# Nanobody design against an actinomycete BON domain-containing protein

Target sequence: MGGIVSRADLLKVFLRPDDDLAAEIRGEVVDRLFPVSHRGVKVDVTHGVATLTGSVRDTQLIPVATRLSQAVEGVVSVNCHLEGMPST

Starting nanobody, numbered sequentially along the chain: QVQLQESGGGLVQAGGSLRLSCAVSGSLSSIVYMGWYRQAPGKQREFVASITSSGFTDYRDSVKGRFTISRDNAKNTVYLQMNSLKPEDTAVYYCNAIRFGPGRPGGLDDYWGQGTQVTVSS

This is the structural model for those sequences.
């Protein structure tokens, strides 16, 4: 990368605040796929690495959630620890 | 290759009912999620109801008990039965479908319909 902008400046431009990434994943992915109410799904983002934890009813949506989260601009990687709800 | 065709919108008095349909055409074997969303003028699009290929349903709290989502797998059609309609239900309603495409990690397809207007007069 040639130019007058330092590497630290470029990282700041490309690094969205982790809270902004988490809010976007929450709104565009989690609330979409696992809407409302009886959700225990948590979204944590640290240095652009998103971690999804919690229990979901339909495990077929777990890979969907991972891919939609990976598509959020600024997300570096996704650790998906979603699991199926236990039977009662 | 998947196309969504919404129908059933219209004008209805408060307290009335409408049934929206979303017919899915094309190659349908991999659809894992279908949902209804709505957008009123000046507001953000919001979730209304969803049904997964496993048959799980979810609803926005404000419509729970009034709206019912169902799927007819033989017709590849998803329905939204809307009862006890209120003026705040007025919006353009959009059908959404998510499928896995061919090949595992790279093939997620997200389809949206063009929307159908629902207007609830007081």
């Amino acid at each position: 990368m040639g130019g007058i902008v330092s590497r630290a400046d470029l990282l700041k431009v490309f690094l969205r605040p982790d809270d902004d990434l988490a809010a976007e994943i929450r709104g565009e992915v989690v609330d979409r796929l696992f809407p409302v109410s009886h959700r225990g799904v948590k979204v944590d983002v640290t240095h652009g690495v998103a971690t999804l934890t919690g229990s979901v009813r339909d495990t077929q949506l777990i890979p969907v959630a991972t891919r939609l989260s990976q598509a959020v601009e600024g997300v570096v990687s996704v650790n998906c620890h979603l699991e199926g709800m236990p039977s009662t | 290759q998947v196309q969504l065709q919404e129908s059933g919108g219209g004008l209805v008095q408060a307290g009335g009912s409408l049934r929206l349909s979303c017919a899915v055409s094309g190659s349908l074997s991999s659809i894992v999620y279908m949902g209804w969303y709505r957008q009123a003028p000046g507001k953000q699009r919001e979730f209304v109801a969803s049904i997964t290929s496993s048959g799980f349903t979810d609803y926005r709290d404000s419509v729970k008990g009034r709206f019912t989502i169902s799927r007819d797998n033989a017709k590849n059609t998803v329905y939204l039965q809307m009862n006890s309609l209120k003026p705040e239900d007025t919006a353009v309603y959009y059908c959404n479908a998510i499928r896995f495409g061919p090949g595992r990690p790279g093939g997620l397809d997200d389809y949206w319909g063009q929307g159908t207007q629902v207007t609830v007069s007081s």

All structures and outcomes here are computed predictions, untested by experiment.

## 1. T52Q+P105E

The mutant is T52Q+P105E, and it is predicted to bind more loosely than the starting design, which remains the template. In CDR2, T52 hydrogen-bonds to target D58 and rests against target L61, while P105 in CDR3 makes no lasting contact. The mutant cannot be placed reliably. Glutamine may be too long, or losing proline may loosen CDR3.

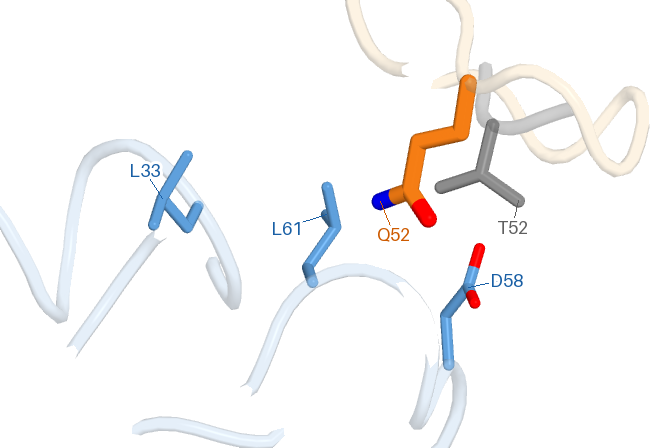
T52Q near target L33, D58 and L61, with the old side chain gray, the new one orange and target residues blue. In every panel, a dashed line is a polar contact in that particular model; the text counts only contacts that most of the models share.

## 2. Y59F+F100L

Y59F+F100L: predicted binding holds steady, and the template stays. F59 in CDR2 grazes target V36, where tyrosine had no stable contact. In CDR3, F100 meets target V64, and leucine also reaches target P63 and R67. Binder Y33, however, loses target L33, so gains and losses may cancel.

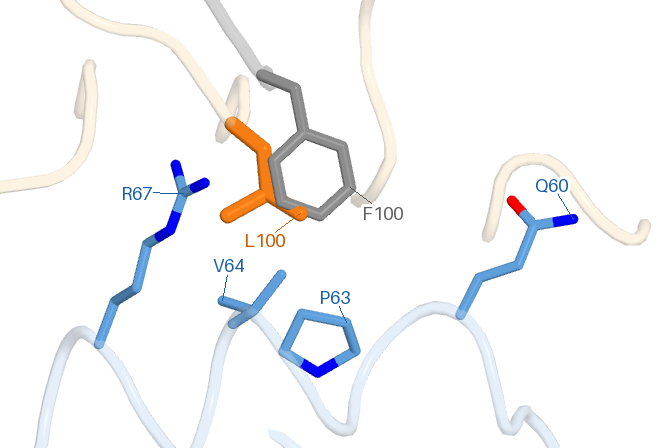
F100L with target Q60, P63, V64 and R67.

## 3. S53H+F100H

With S53H+F100H in place, the target is engaged worse in the prediction, and both edits are dropped. The template's S53, in CDR2, hydrogen-bonds to target Q60, and F100 covers target V64. The mutant's position is uncertain. Histidine could be too bulky at 53, too polar at 100, or both.

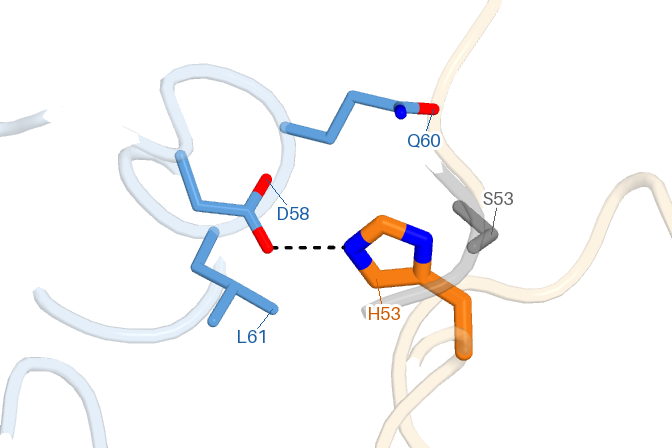
S53H with target D58, Q60 and L61.

## 4. Y33F+M34V

Under evaluation is Y33F+M34V, a tighter predicted binder that becomes the template. In CDR1, Y33 hydrogen-bonds to the backbone of target R32 and touches target L33. Phenylalanine gives up that bond and nestles among target R32, L33 and L61. Position 34 has no consistent contact either way, and binder D58 loses target P35. A nonpolar ring plausibly suits the leucines, though M34V may contribute from within the fold.

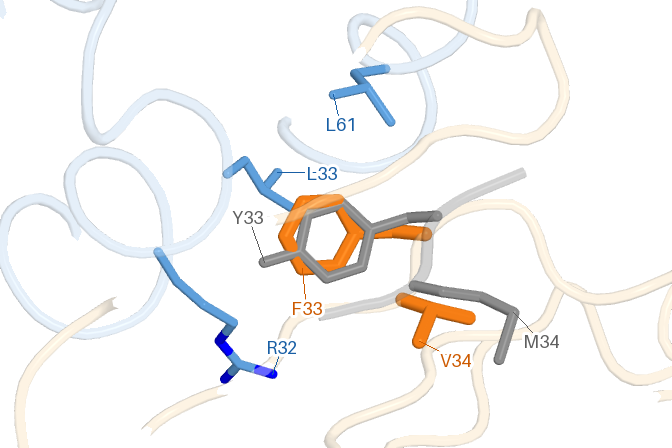
Y33F and M34V with target R32, L33 and L61.

## 5. F33Y+F100L

F33Y+F100L: predicted binding deteriorates, so the template is kept. Y33 regains the backbone bond to target R32 but no longer lies against that residue. L100 keeps target V64 and R67 and loses target P63, while the backbone of binder G101 bonds to target R67. Since F100L appears in a neutral pair in mutant 2, suspicion falls on the tyrosine hydroxyl, without isolating it.

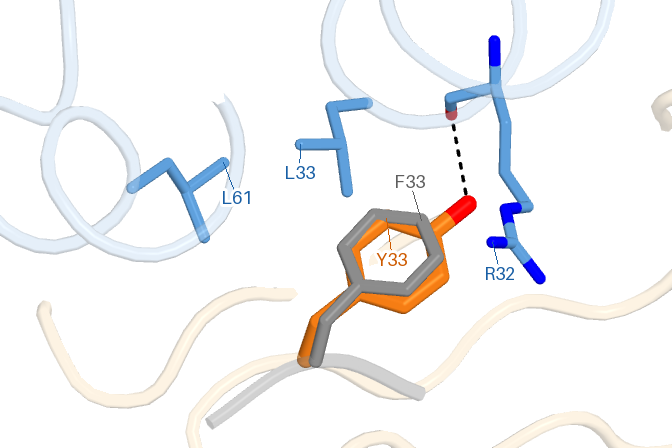
F33Y with target R32, L33 and L61.

## 6. D58Q

With D58Q in place, modelled engagement is far worse, and the edit is discarded. Binder D58, in CDR2, forms a salt bridge with target R57 and touches target V36. No dependable pose emerges for the mutant. Glutamine is polar but neutral, which suggests that negative charge matters here.

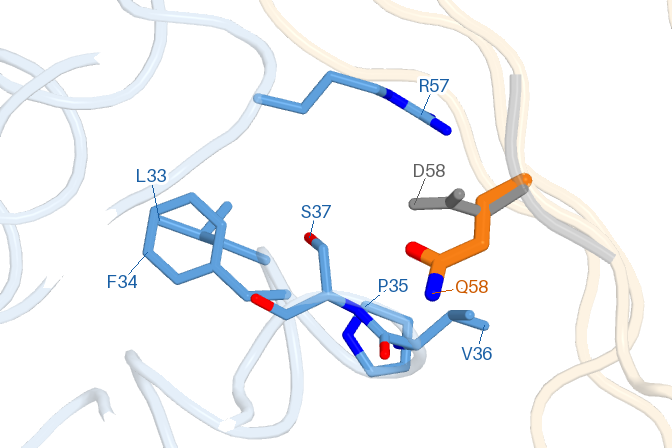
D58Q overlaid on the template's pose, near target P35, V36 and R57.

## 7. L108S

The edit is L108S, and the mutant is expected to bind about as tightly as the template, which stays. L108 in CDR3 lies across target V64, R67 and L68, whereas serine makes no regular contact. Binder V32 gains target L61, binder T52 loses it, and binder I98 loses target R32. Despite its contacts, the leucine appears dispensable.

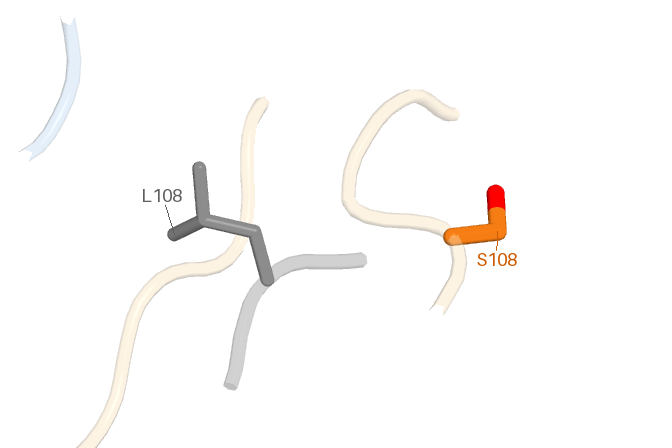
L108S, with the old binder overlaid on the new pose and no target residue close enough to draw.

## 8. S54Q

S54Q: computed binding weakens, and serine is retained. S54 in CDR2 hydrogen-bonds to target D58 and Q60, while glutamine merely leans against them. Binder I98 also loses target R32. The short hydroxyl probably sits at a bonding distance that the longer amide overshoots.

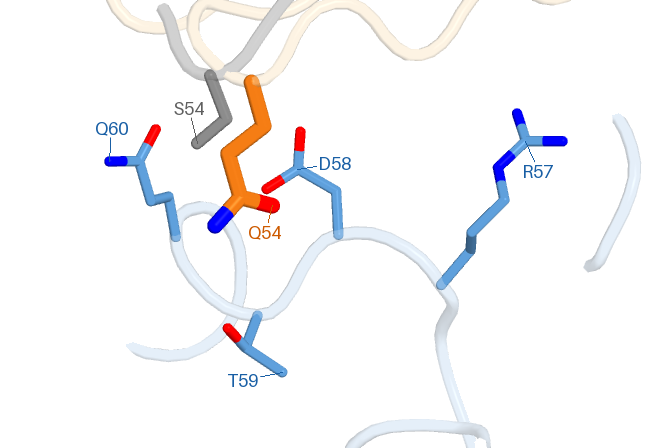
S54Q with target R57, D58, T59 and Q60.

## 9. F33K+F100L

With F33K+F100L in place, predicted engagement is far worse, and neither edit is kept. The template's rings meet target R32, L33 and L61 (F33) and target P63, V64 and R67 (F100), but the mutant has no trustworthy placement. It differs from mutant 5 only at position 33, so lysine accounts for the steeper fall. A positive charge among leucines and beside an arginine is likely costly.

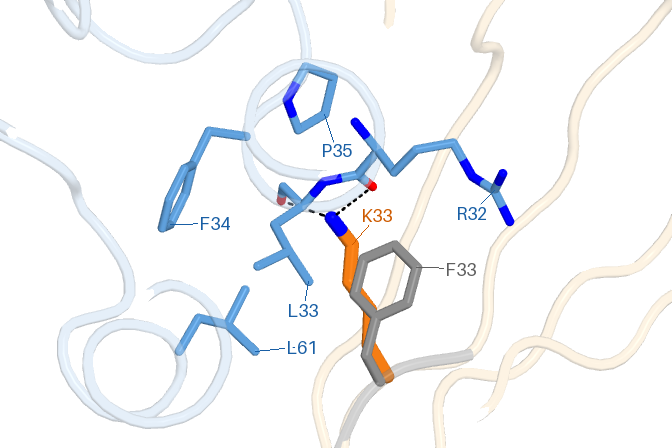
F33K with target R32, L33, F34, P35 and L61.

## 10. F100W

This mutant carries F100W, is predicted to bind more tightly, and becomes the template. Tryptophan meets the same target residues as phenylalanine, P63, V64 and R67, while binder I98 loses target R32. No new partner explains the gain, but the broader ring may cover this stretch of helix more fully.

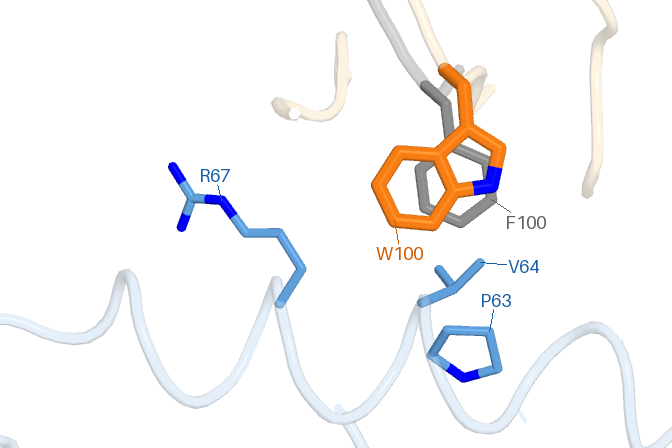
F100W with target P63, V64 and R67.

## 11. G103T

G103T: modelled binding declines, and glycine stays. Neither residue at this CDR3 position holds a contact with the target, yet framework Y37 loses its hydrogen bond to the backbone of target R32. The effect seems indirect, perhaps because the loop needs glycine's flexibility.

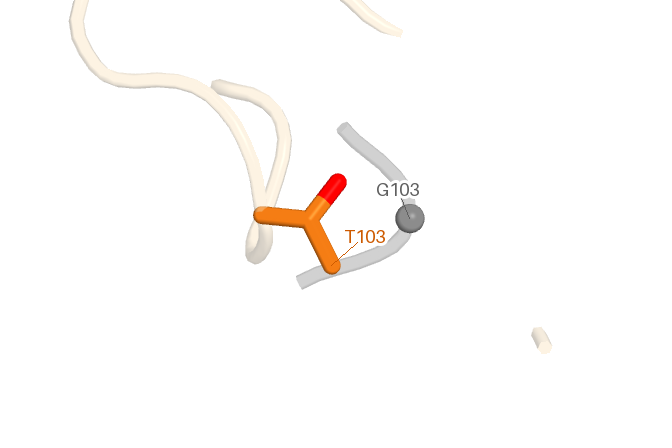
G103T, with the old binder overlaid on the new pose and no target residue within drawing range.

## 12. D58P

With D58P in place, the target is expected to be engaged far worse, and the template is unchanged. Aspartate pairs with target R57 and touches target V36, whereas the mutant's pose is unresolved. Proline removes the charge, as glutamine does, and may also distort the backbone.

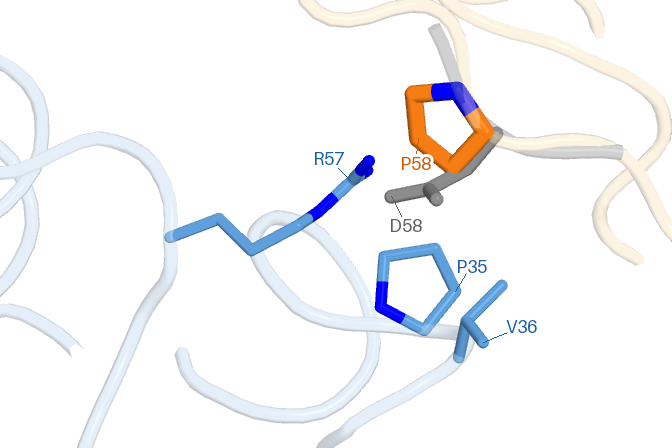
D58P overlaid on the template's pose, near target P35, V36 and R57.

## 13. V32I+G107D

The pair evaluated is V32I+G107D, which gives a tighter predicted binder and the new template. V32 in CDR1 only brushes target L61 and V64, while isoleucine settles against target Q60. In CDR3, G107 skims target R67, and aspartate has no persistent contact. Elsewhere, framework R45 gains a salt bridge with target E28, framework W112 meets target R32, and binder I98 meets target V64. The binder may be seating itself better overall, but neither edit can be credited alone.

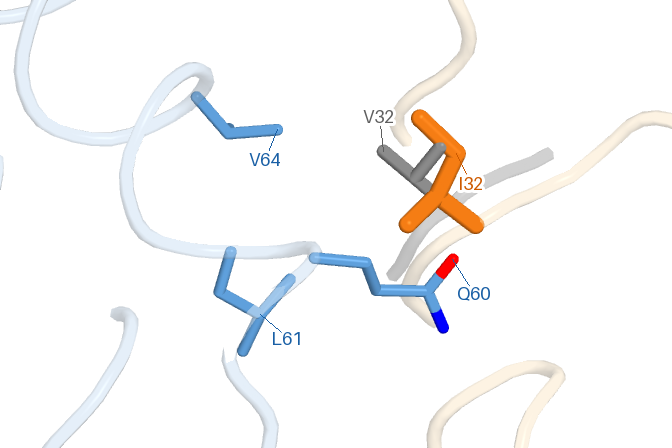
V32I with target Q60, L61 and V64.

## 14. I32Q

I32Q: predicted binding drops sharply, so isoleucine is kept. I32 rests against target Q60, and the mutant cannot be positioned with confidence. Although target Q60 is polar, target L61 and V64 lie nearby, so the site probably prefers a branched hydrophobic side chain.

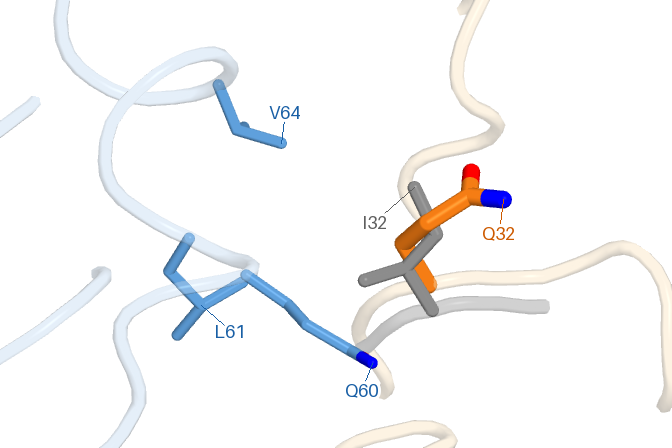
I32Q with target Q60, L61 and V64.

## 15. D58I

With D58I in place, computed engagement is far worse, and the edit is rejected. Isoleucine cannot reproduce aspartate's salt bridge with target R57, and no reliable complex emerges. Hydrophobic bulk apparently does not substitute for charge, even with target P35 and V36 nearby.

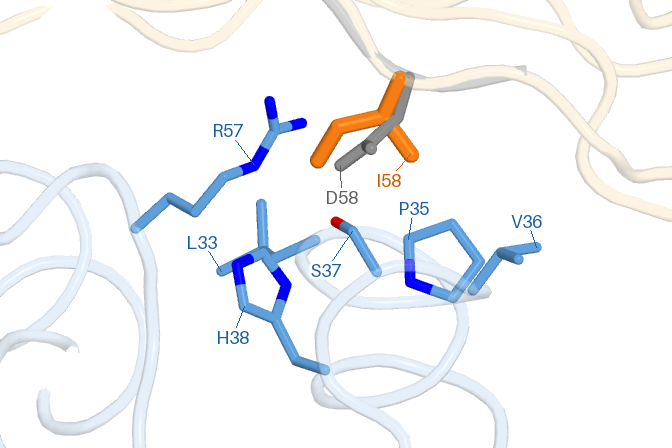
D58I overlaid on the template's pose, near target P35, V36 and R57.

## 16. D58E

The edit is D58E, and the mutant is predicted to bind about as tightly as the template, which stands. Glutamate touches target V36 but shows no salt bridge with target R57. Since glutamine, proline and isoleucine all fare far worse, negative charge in this neighbourhood seems to matter more than the exact pairing.

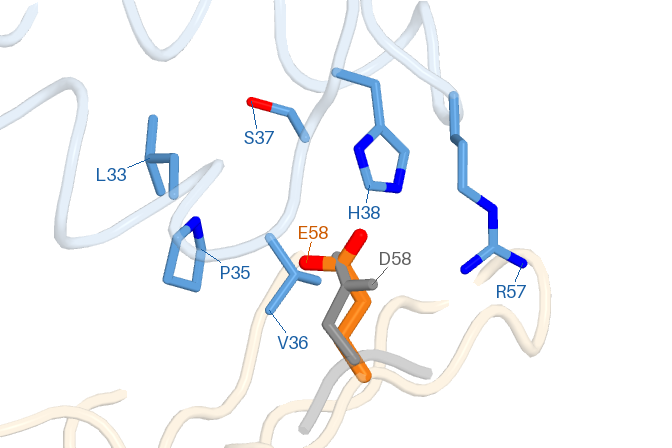
D58E with target P35, V36 and R57.

## What the predictions favor

The best design is mutant 13, carrying V32I+Y33F+M34V+F100W+G107D. It is predicted to bind far better than the start, with moderate confidence in its interface.

Final sequence: QVQLQESGGGLVQAGGSLRLSCAVSGSLSSIIFVGWYRQAPGKQREFVASITSSGFTDYRDSVKGRFTISRDNAKNTVYLQMNSLKPEDTAVYYCNAIRWGPGRPGDLDDYWGQGTQVTVSS

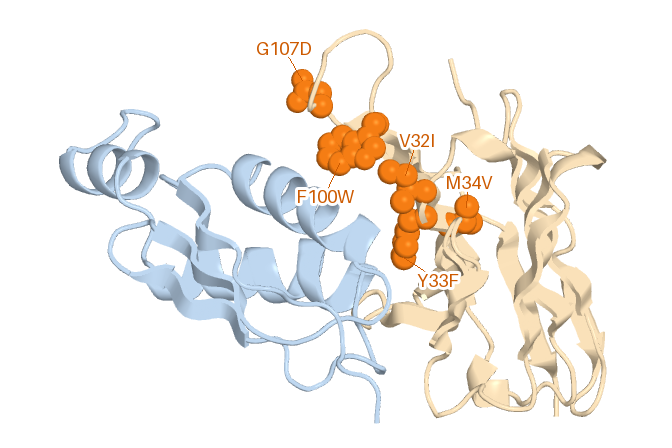
The final complex, with the target pale blue, the binder pale orange and side chains that differ from the start as orange spheres.

On the target's helices, the predictions favor nonpolar binder residues: isoleucine at 32 beside target Q60, phenylalanine at 33 against target R32, L33 and L61, and tryptophan at 100 over target P63 and V64. Of these, I32 and F33 are introduced in paired edits, so their individual gains are less certain. Binder L108 can shrink to serine with little predicted cost.

Around target R57, D58 and Q60, they favor an acidic residue at binder position 58 and a small hydroxyl at 54. Binder T52 and S53 also hydrogen-bond here, though they are changed only in pairs. Binder Y37, N96, D110 and W112 surround target R32, and binder R45 pairs with target E28, but none of these is tested by an edit.

The predictions argue most strongly against an uncharged residue at binder position 58, lysine at 33 and glutamine at 32. They also disfavor glutamine at 54 and threonine at 103, even though 103 makes no lasting contact with the target.